Q: A loop methionine, just after two aspartates, marks this site on a DUF2007 domain-containing protein from Bacteroidota. The binder is an antibody Fv, numbered sequentially along each chain.

Target: MNNNEDIVVAKVYDDIGAATSAKEKLEEAGIKAIVDDMNVAGMTPLAGIEIRVFAHDLDATTRILEEI

Starting design: VH: EVQLVESGGGLVQPGGSLRLSCAASGYTFSSYAIHWVRQAPGKGLEWIGGINPYSGRTIFSPKFKGRFTISADTSKNTAYLQMNSLRAEDTAVYYCARQDGVHDFDYWGQGTLVTVSS VL: DIQMTQSPSSLSASVGDRVTITCRASSSSDFSEFHWYQQKPGKAPKLLIYSNRRLQSGVPSRFSGSRSGTDFTLTISSLQPEDFATYYCQQGDYERKVSTFGQGTKVEIK

Structure prediction before any mutation:
């Protein structure tokens, strides 16, 4: 059972500039987000830069990041 | 089976330098951050810092910034801790640990002892 | 500078007792998580609880964790002989990019 305050991975990038731009766009939409470049557990071997959000923001985050 | 093996510990004089190695096997090395954690005799755990082996990016406890550096060689599946300007209070067992996702350390090596003494 | 304070520093308990260990952080960011580790003499630490409450694979269900703000609790519902060890809490802070351990709680047989 996920709590709304759980921290989840919303998207993985291979470029820090792209991840930073995505974070800025989410914050402009009022979504708190963090760029995590230290952890890629369970991801592909091309280790990525993660955007993480609270679980309750995941649906909105996914929609915003798909537009860009 | 995931394994981490530290090496390079030993006796060093104050002011000296030492390089520790953390050899990893049993998983995709570049996909997990490696952290260094130390434990002085009879004391608790102390986080030093970590590295993303894919990107080379590091993070450090402010206490160790400037004296210690962390690096990784993906061709050897090995992370390193370079310790400079060593002091007696740096005497400890040094562990490396794998980060699984959320700053939790799911696998640890057995540690290597560093003794800083005149 | 984050301080993690565990209470108590040590305790004595009997097999079958319910044991509670508390960890308090001086601060935490919005993006932070807490973990618990067990360490036996001469061995590396072993992860028990991660992401505030989640039980690590292979860890018995008598172990549980909970978080309320900067307070973080480990409970052992019925202490077993193999549970006599030192326990450490840890905060991982994604915003500050630091990790901090508590000073440890030694659980001894009464």
């Amino acid at each position: 059972m996920n709590n709304n305050e759980d921290i989840v991975v919303a998207k993985v990038y291979d470029d820090i500039g792209a991840a930073t731009s995505a974070k800025e766009k989410l914050e402009e939409a009022g979504i708190k987000a963090i760029v995590d470049d230290m952890n890629v557990a369970g991801m592909t071997p091309l280790a990525g830069i993660e955007i993480r959000v609270f679980a309750h923001d995941l649906d909105a985050t996914t929609r915003i990041l798909e537009e860009i | 089976e995931v394994q981490l093996v530290e090496s390079g510990g030993g006796l060093v004089q104050p002011g000296g330098s030492l390089r520790l190695s953390c050899a990893a096997s049993g998983y995709t090395f570049s996909s997990y951050a490696i952290h260094w954690v130390r434990q002085a005799p009879g004391k608790g755990l102390e986080w030093i810092g970590g590295i993303n082996p894919y990107s080379g990016r590091t993070i450090f406890s402010p206490k160790f910034k400037g004296r210690f550096t962390i690096s990784a060689d993906t061709s050897k599946n090995t992370a390193y801790l370079q310790m400079n300007s060593l002091r007696a209070e740096d005497t400890a067992v040094y562990y490396c640990a794998r980060q699984d996702g959320v700053h939790d350390f799911d696998y640890w090596g057995q540690g290597t002892l560093v003794t800083v003494s005149s | 500078d984050i301080q993690m304070t565990q209470s108590p520093s040590s305790l004595s308990a009997s097999v079958g007792d319910r044991v509670t260990i508390t960890c308090r952080a001086s601060s935490s960011s919005d993006f932070s998580e807490f973990h618990w580790y067990q360490q036996k003499p001469g061995k590396a630490p072993k992860l028990l609880i991660y992401s505030n409450r989640r039980l690590q694979s292979g860890v018995p269900s008598r172990f549980s964790g909970s978080r309320s703000g900067t307070d973080f609790t480990l409970t052992i519902s019925s202490l077993q002989p193999e549970d006599f060890a030192t326990y450490y809490c840890q905060q991982g802070d994604y915003e500050r990019k630091v990790s901090t351990f508590g000073q440890g709680t030694k659980v001894e047989i009464k």

What is the evidence?

A: Every structure and outcome here is computed, and binding itself is unmeasured. Each variant is compared with the baseline, the best design so far.

Q: Take A to T at VH position 33 and E to V at VL position 33. The alanine grazes target M38; the glutamate rests on target I7.

A: The pair scores below the baseline. T33 packs against M38 and hydrogen-bonds to its backbone, and V33 still meets I7. VL R54 loses its hydrogen bond to target N2, but the cause of the drop is unclear.

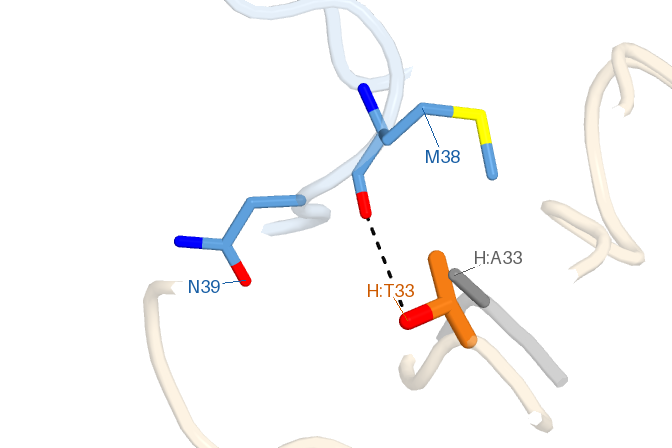
VH A to T at position 33 near target M38 and N39, with old side chains gray, new ones orange and target residues blue. These views use one predicted model apiece and draw its polar contacts as dashes; the text follows the consensus of the predictions, so the two can differ.

Q: Repeat both, adding D to L at VH position 100 and H to G at VH position 103. D100 brushes target N39 and A41; H103 has no stable contact.

A: This also scores below the baseline. No reliable pose emerges, so there are no contacts to interpret.

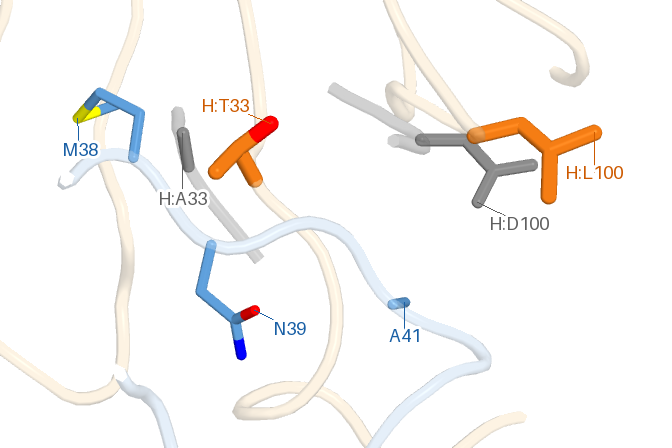
VH A to T at position 33 and D to L at position 100, with target M38, N39 and A41.

Q: What about S to G at VH position 31, which skims target V40 and A41?

A: It scores about level. Glycine lightly touches target V40 and P45, suggesting the serine side chain contributes little.

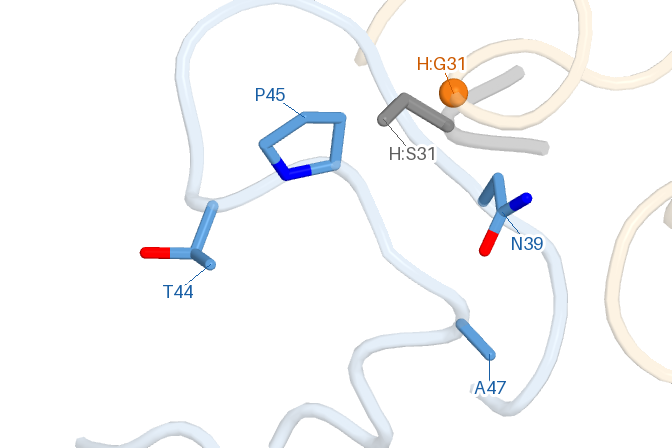
VH S to G at position 31, with target N39, T44, P45 and A47.

Q: Combine A to V at VH position 33 with VL edits R to Y at position 53, K to E at position 97 and V to Q at position 98. A33 grazes target M38, R53 bonds to target D6 and the M1 backbone, K97 brushes target D37, and V98 lacks steady contact.

A: The score hardly moves. VH V33 packs against M38, and Y53 packs and hydrogen-bonds with target N3 and D6. Q98 stays uninvolved, while E97 puts a negative charge beside D37, so gains and costs may cancel.

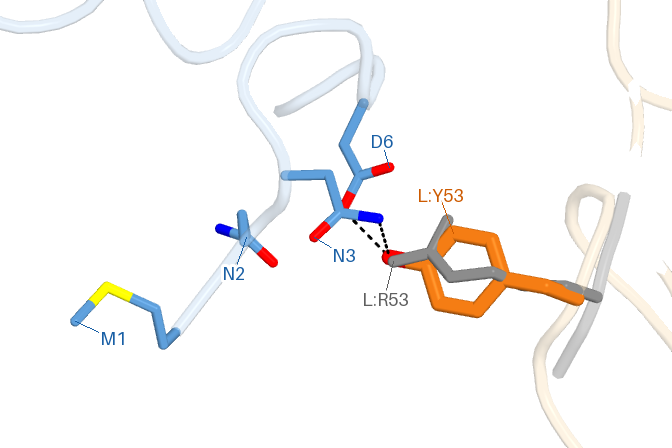
VL R to Y at position 53, with target M1, N2, N3 and D6.

Q: In VH, try Y to K at position 32 and Q to I at position 99. Y32 leans on target A41; Q99 skims target M38 and N39.

A: Again about level. K32 only grazes target V40, and I99 grazes N39. The packing on A41 appears dispensable here.

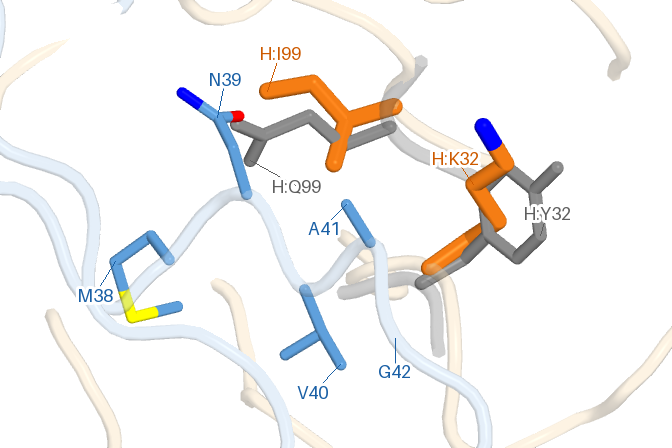
VH Y to K at position 32 and Q to I at position 99, with target M38 through G42.

Q: Take Q to S at position 99 and D to L at position 100 in VH, plus E to V at position 33 and R to Y at position 53 in VL. Both VH residues brush target N39; E33 meets target I7, and R53 holds target M1 and D6.

A: Together they score below the baseline. S99 still brushes N39, and L100 gains packing and a backbone hydrogen bond with target V40. However, V33 hardly reaches I7, Y53 only hydrogen-bonds to D6, and VL R54 releases target N2. Those losses may outweigh the gains.

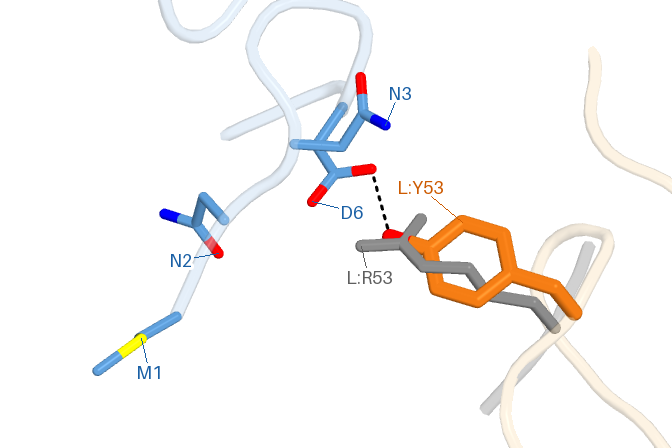
VL R to Y at position 53, with target M1, N2, N3 and D6.

Q: And K to R at VL position 97, where lysine just reaches target D37?

A: It scores on a par with the baseline. Arginine forms a salt bridge with D37, evidently not enough by itself.

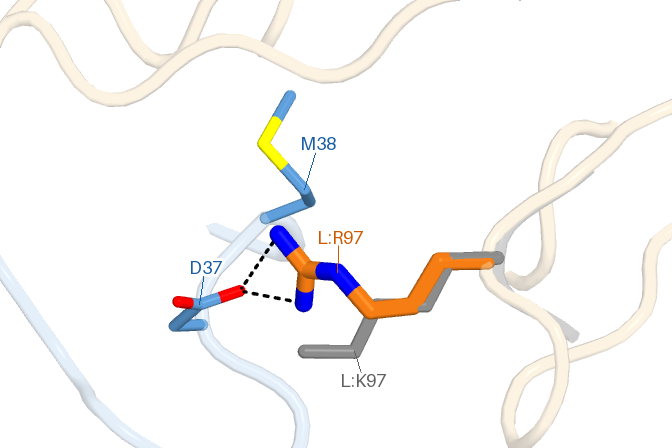
VL K to R at position 97, with target D37 and M38.

Q: Join that edit to VL R to Y at position 53, R to K at position 54 and G to F at position 92. Both original arginines pair with target D6, also bonding to M1 and N2 respectively; G92 has no steady contact.

A: This scores above the baseline, and all four carry forward. Y53 packs and hydrogen-bonds with D6, while K54 and R97 form salt bridges with target D6 and D37. VH H103 now engages target D36, and VL Y94 reaches target I34. F92 makes no lasting target contact but might reshape its loop; no single edit can take the credit.

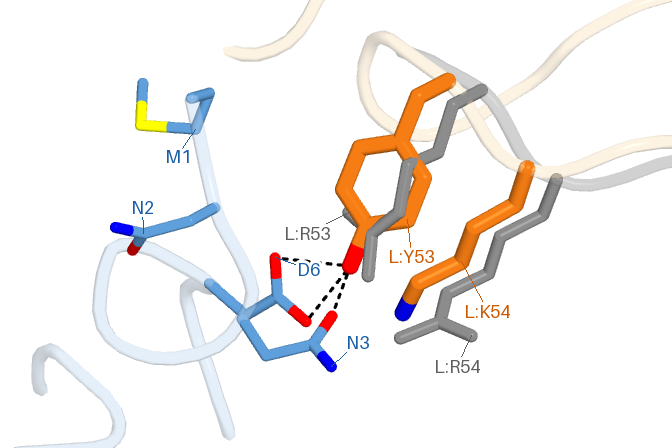
VL R to Y at position 53 and R to K at position 54, with target M1, N2, N3 and D6.

Q: In VH, consider A to T at position 33 with G to D at position 101. A33 grazes target M38; the G101 backbone hydrogen-bonds to target N39 and R52.

A: The pair scores above the baseline and is kept. T33 hydrogen-bonds to the M38 backbone. D101 retains the backbone bonds, adding a hydrogen bond to N39 and a salt bridge with R52, which plausibly outweigh repulsion from nearby target E50.

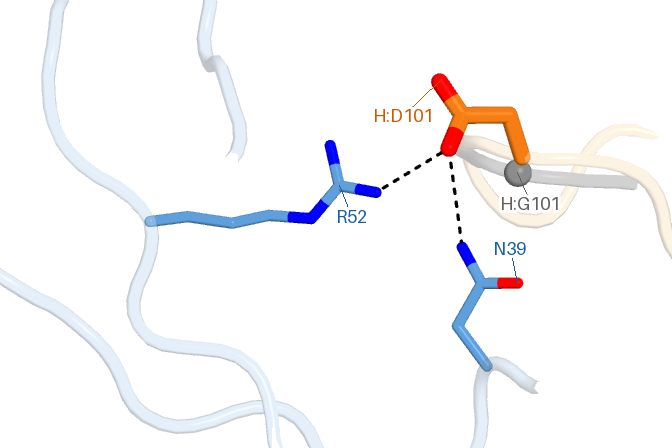
VH G to D at position 101, with target N39 and R52.

Q: In VL, try Y to E at position 94 and R to K at position 97. Y94 lies across target I7, I34, D36 and R52; R97 pairs with target D37.

A: That scores far below the baseline. E94 keeps only the I34 packing and brings like charge near D36, while K97 trades the salt bridge for a hydrogen bond to the target V35 backbone. Since lysine and arginine score alike earlier, replacing the broad ring is the likelier cost.

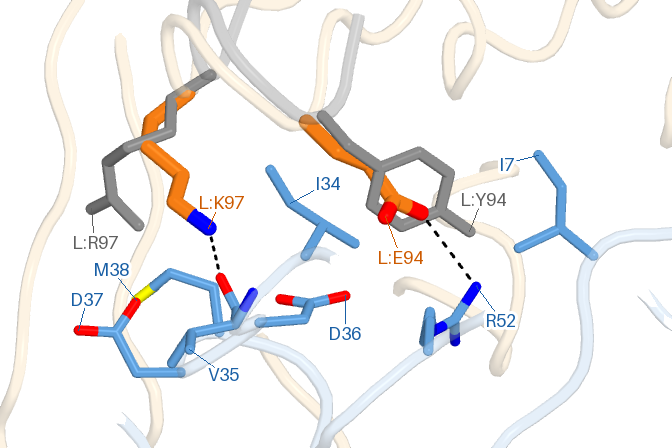
VL Y to E at position 94 and R to K at position 97, with target I7, I34 through M38, and R52.

Q: What of D to P at VH position 101, which bonds to target N39 and R52?

A: Proline scores below the baseline. The backbone bonds survive but the side-chain bonds vanish, suggesting the carboxylate matters, though proline's rigidity could also count.

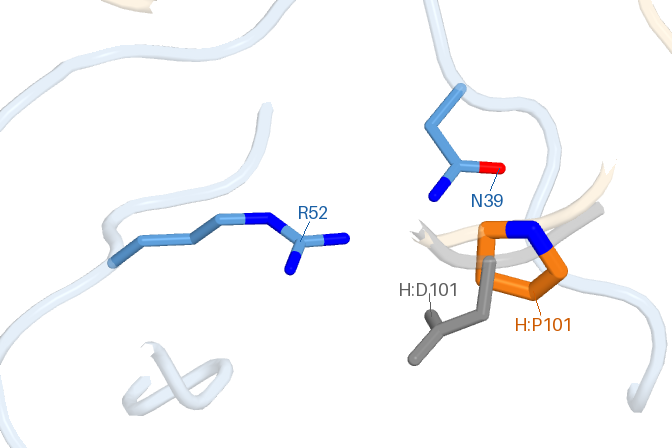
VH D to P at position 101, with target N39 and R52.

Q: And Y back to R at VL position 53, where the ring contacts target N3 and D6?

A: The two score about equally. Arginine forms a salt bridge with D6, apparently a fair substitute for tyrosine's packing and hydrogen bond.

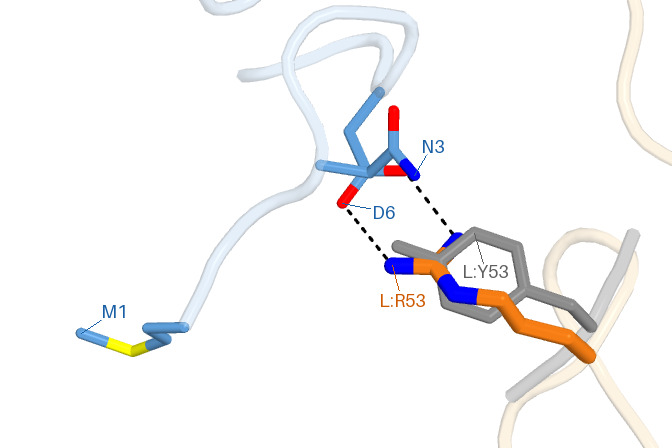
VL Y to R at position 53, with target M1, N3 and D6.

Q: Take E to V at VL position 33 alone, where glutamate rests on target I7.

A: It scores above the baseline and stays. Valine has no steady target contact, and VH R57 loses a hydrogen bond to the target D37 backbone, so contacts don't explain the gain. Shedding negative charge near an acidic target may help, but earlier variants with this edit fall short, so context seems to matter.

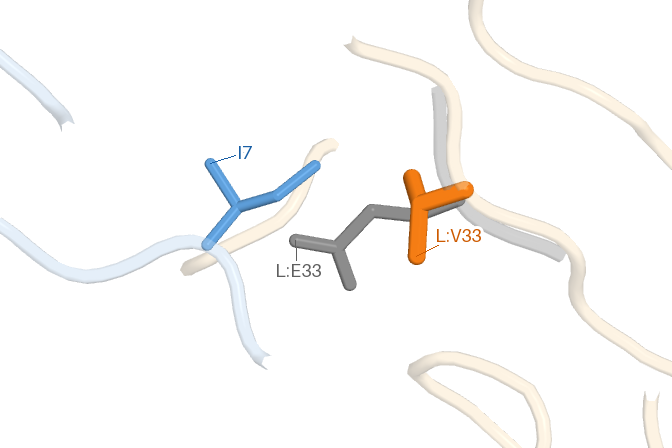
VL E to V at position 33, with target I7.

Q: Combine VH S to F at position 55 and T to K at position 58 with VL F to Y at position 31 and Y to V at position 94. S55 grazes target A47, and T58 target M38. F31 covers target I7, K32 to I34, V53 and F54; Y94 spans target I7, I34, D36 and R52.

A: The set scores far below the baseline. VH F55 gains packing on target G48 and I49, and K58 still grazes M38. Y31 hydrogen-bonds to the target A33 backbone but leaves V53 and F54, V94 leaves I7 and R52, and VH D101 loses its salt bridge. Reduced aromatic coverage is a plausible cause, though no edit is isolated.

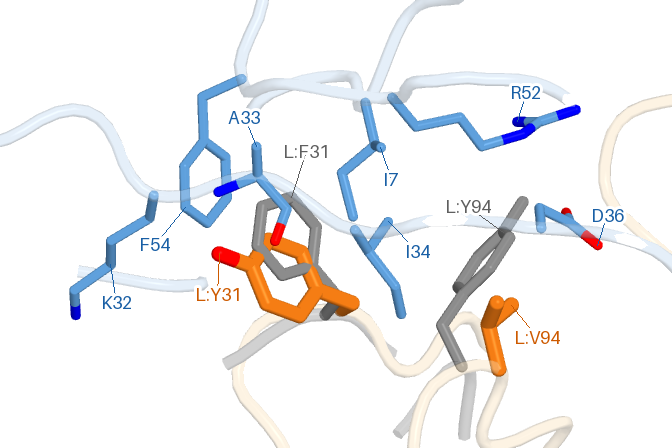
VL F to Y at position 31 and Y to V at position 94, with target I7, K32, A33, I34, D36, R52 and F54.

Q: What about Y to F at VH position 54, which sits against target L46 and A47?

A: It scores roughly level and is not kept. The ring now meets target P45 and L46, so the hydroxyl seems unnecessary.

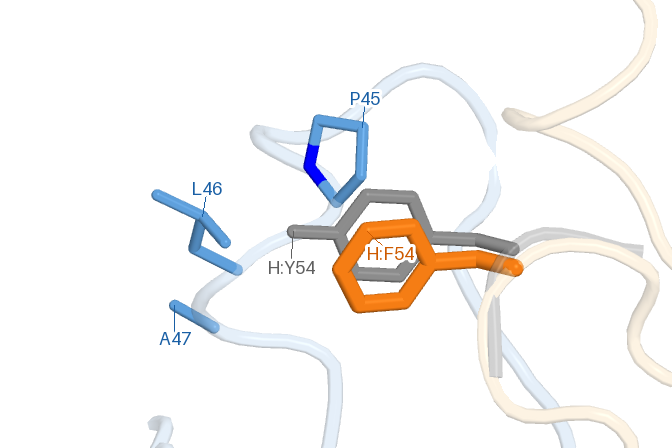
VH Y to F at position 54, with target P45, L46 and A47.

Q: Which design is best overall?

A: The one carrying VH T33 and D101 with VL V33, Y53, K54, F92 and R97. It scores far above the start, with a confidently predicted interface.

Final design: VH: EVQLVESGGGLVQPGGSLRLSCAASGYTFSSYTIHWVRQAPGKGLEWIGGINPYSGRTIFSPKFKGRFTISADTSKNTAYLQMNSLRAEDTAVYYCARQDDVHDFDYWGQGTLVTVSS VL: DIQMTQSPSSLSASVGDRVTITCRASSSSDFSVFHWYQQKPGKAPKLLIYSNYKLQSGVPSRFSGSRSGTDFTLTISSLQPEDFATYYCQQFDYERRVSTFGQGTKVEIK

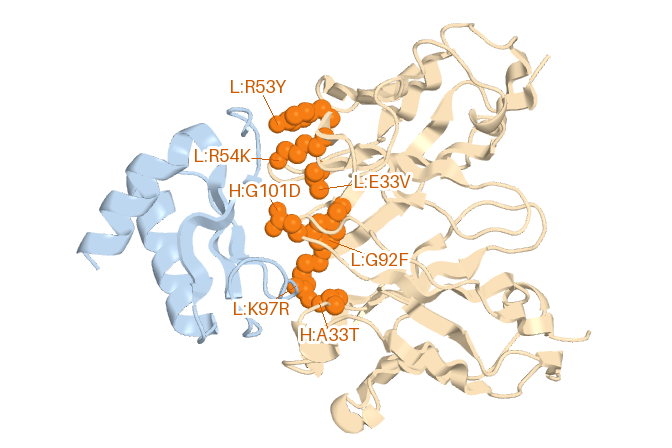
The final complex, with target pale blue, binder pale orange and side chains differing from the start as orange spheres.

Q: What does this target want from a binder?

A: The predictions favor aromatics, VL F31 and Y94, over the hydrophobic patch around target I7 and I34, and an acid at VH 101 facing target R52. Target M38 is surrounded by VH N52 and I59, with T33 bonding its backbone, and either Y or F at VH 54 covers target L46.

The target's aspartates take positive or hydrogen-bonding partners: VL K54 and Y or R at VL 53 for D6, VH H103 for D36, and VH R57 with VL R97 for D37. In this setting, valine is preferred to glutamate at VL 33. The predictions argue against proline at VH 101 and against combinations that shrink VL Y94 or make it acidic.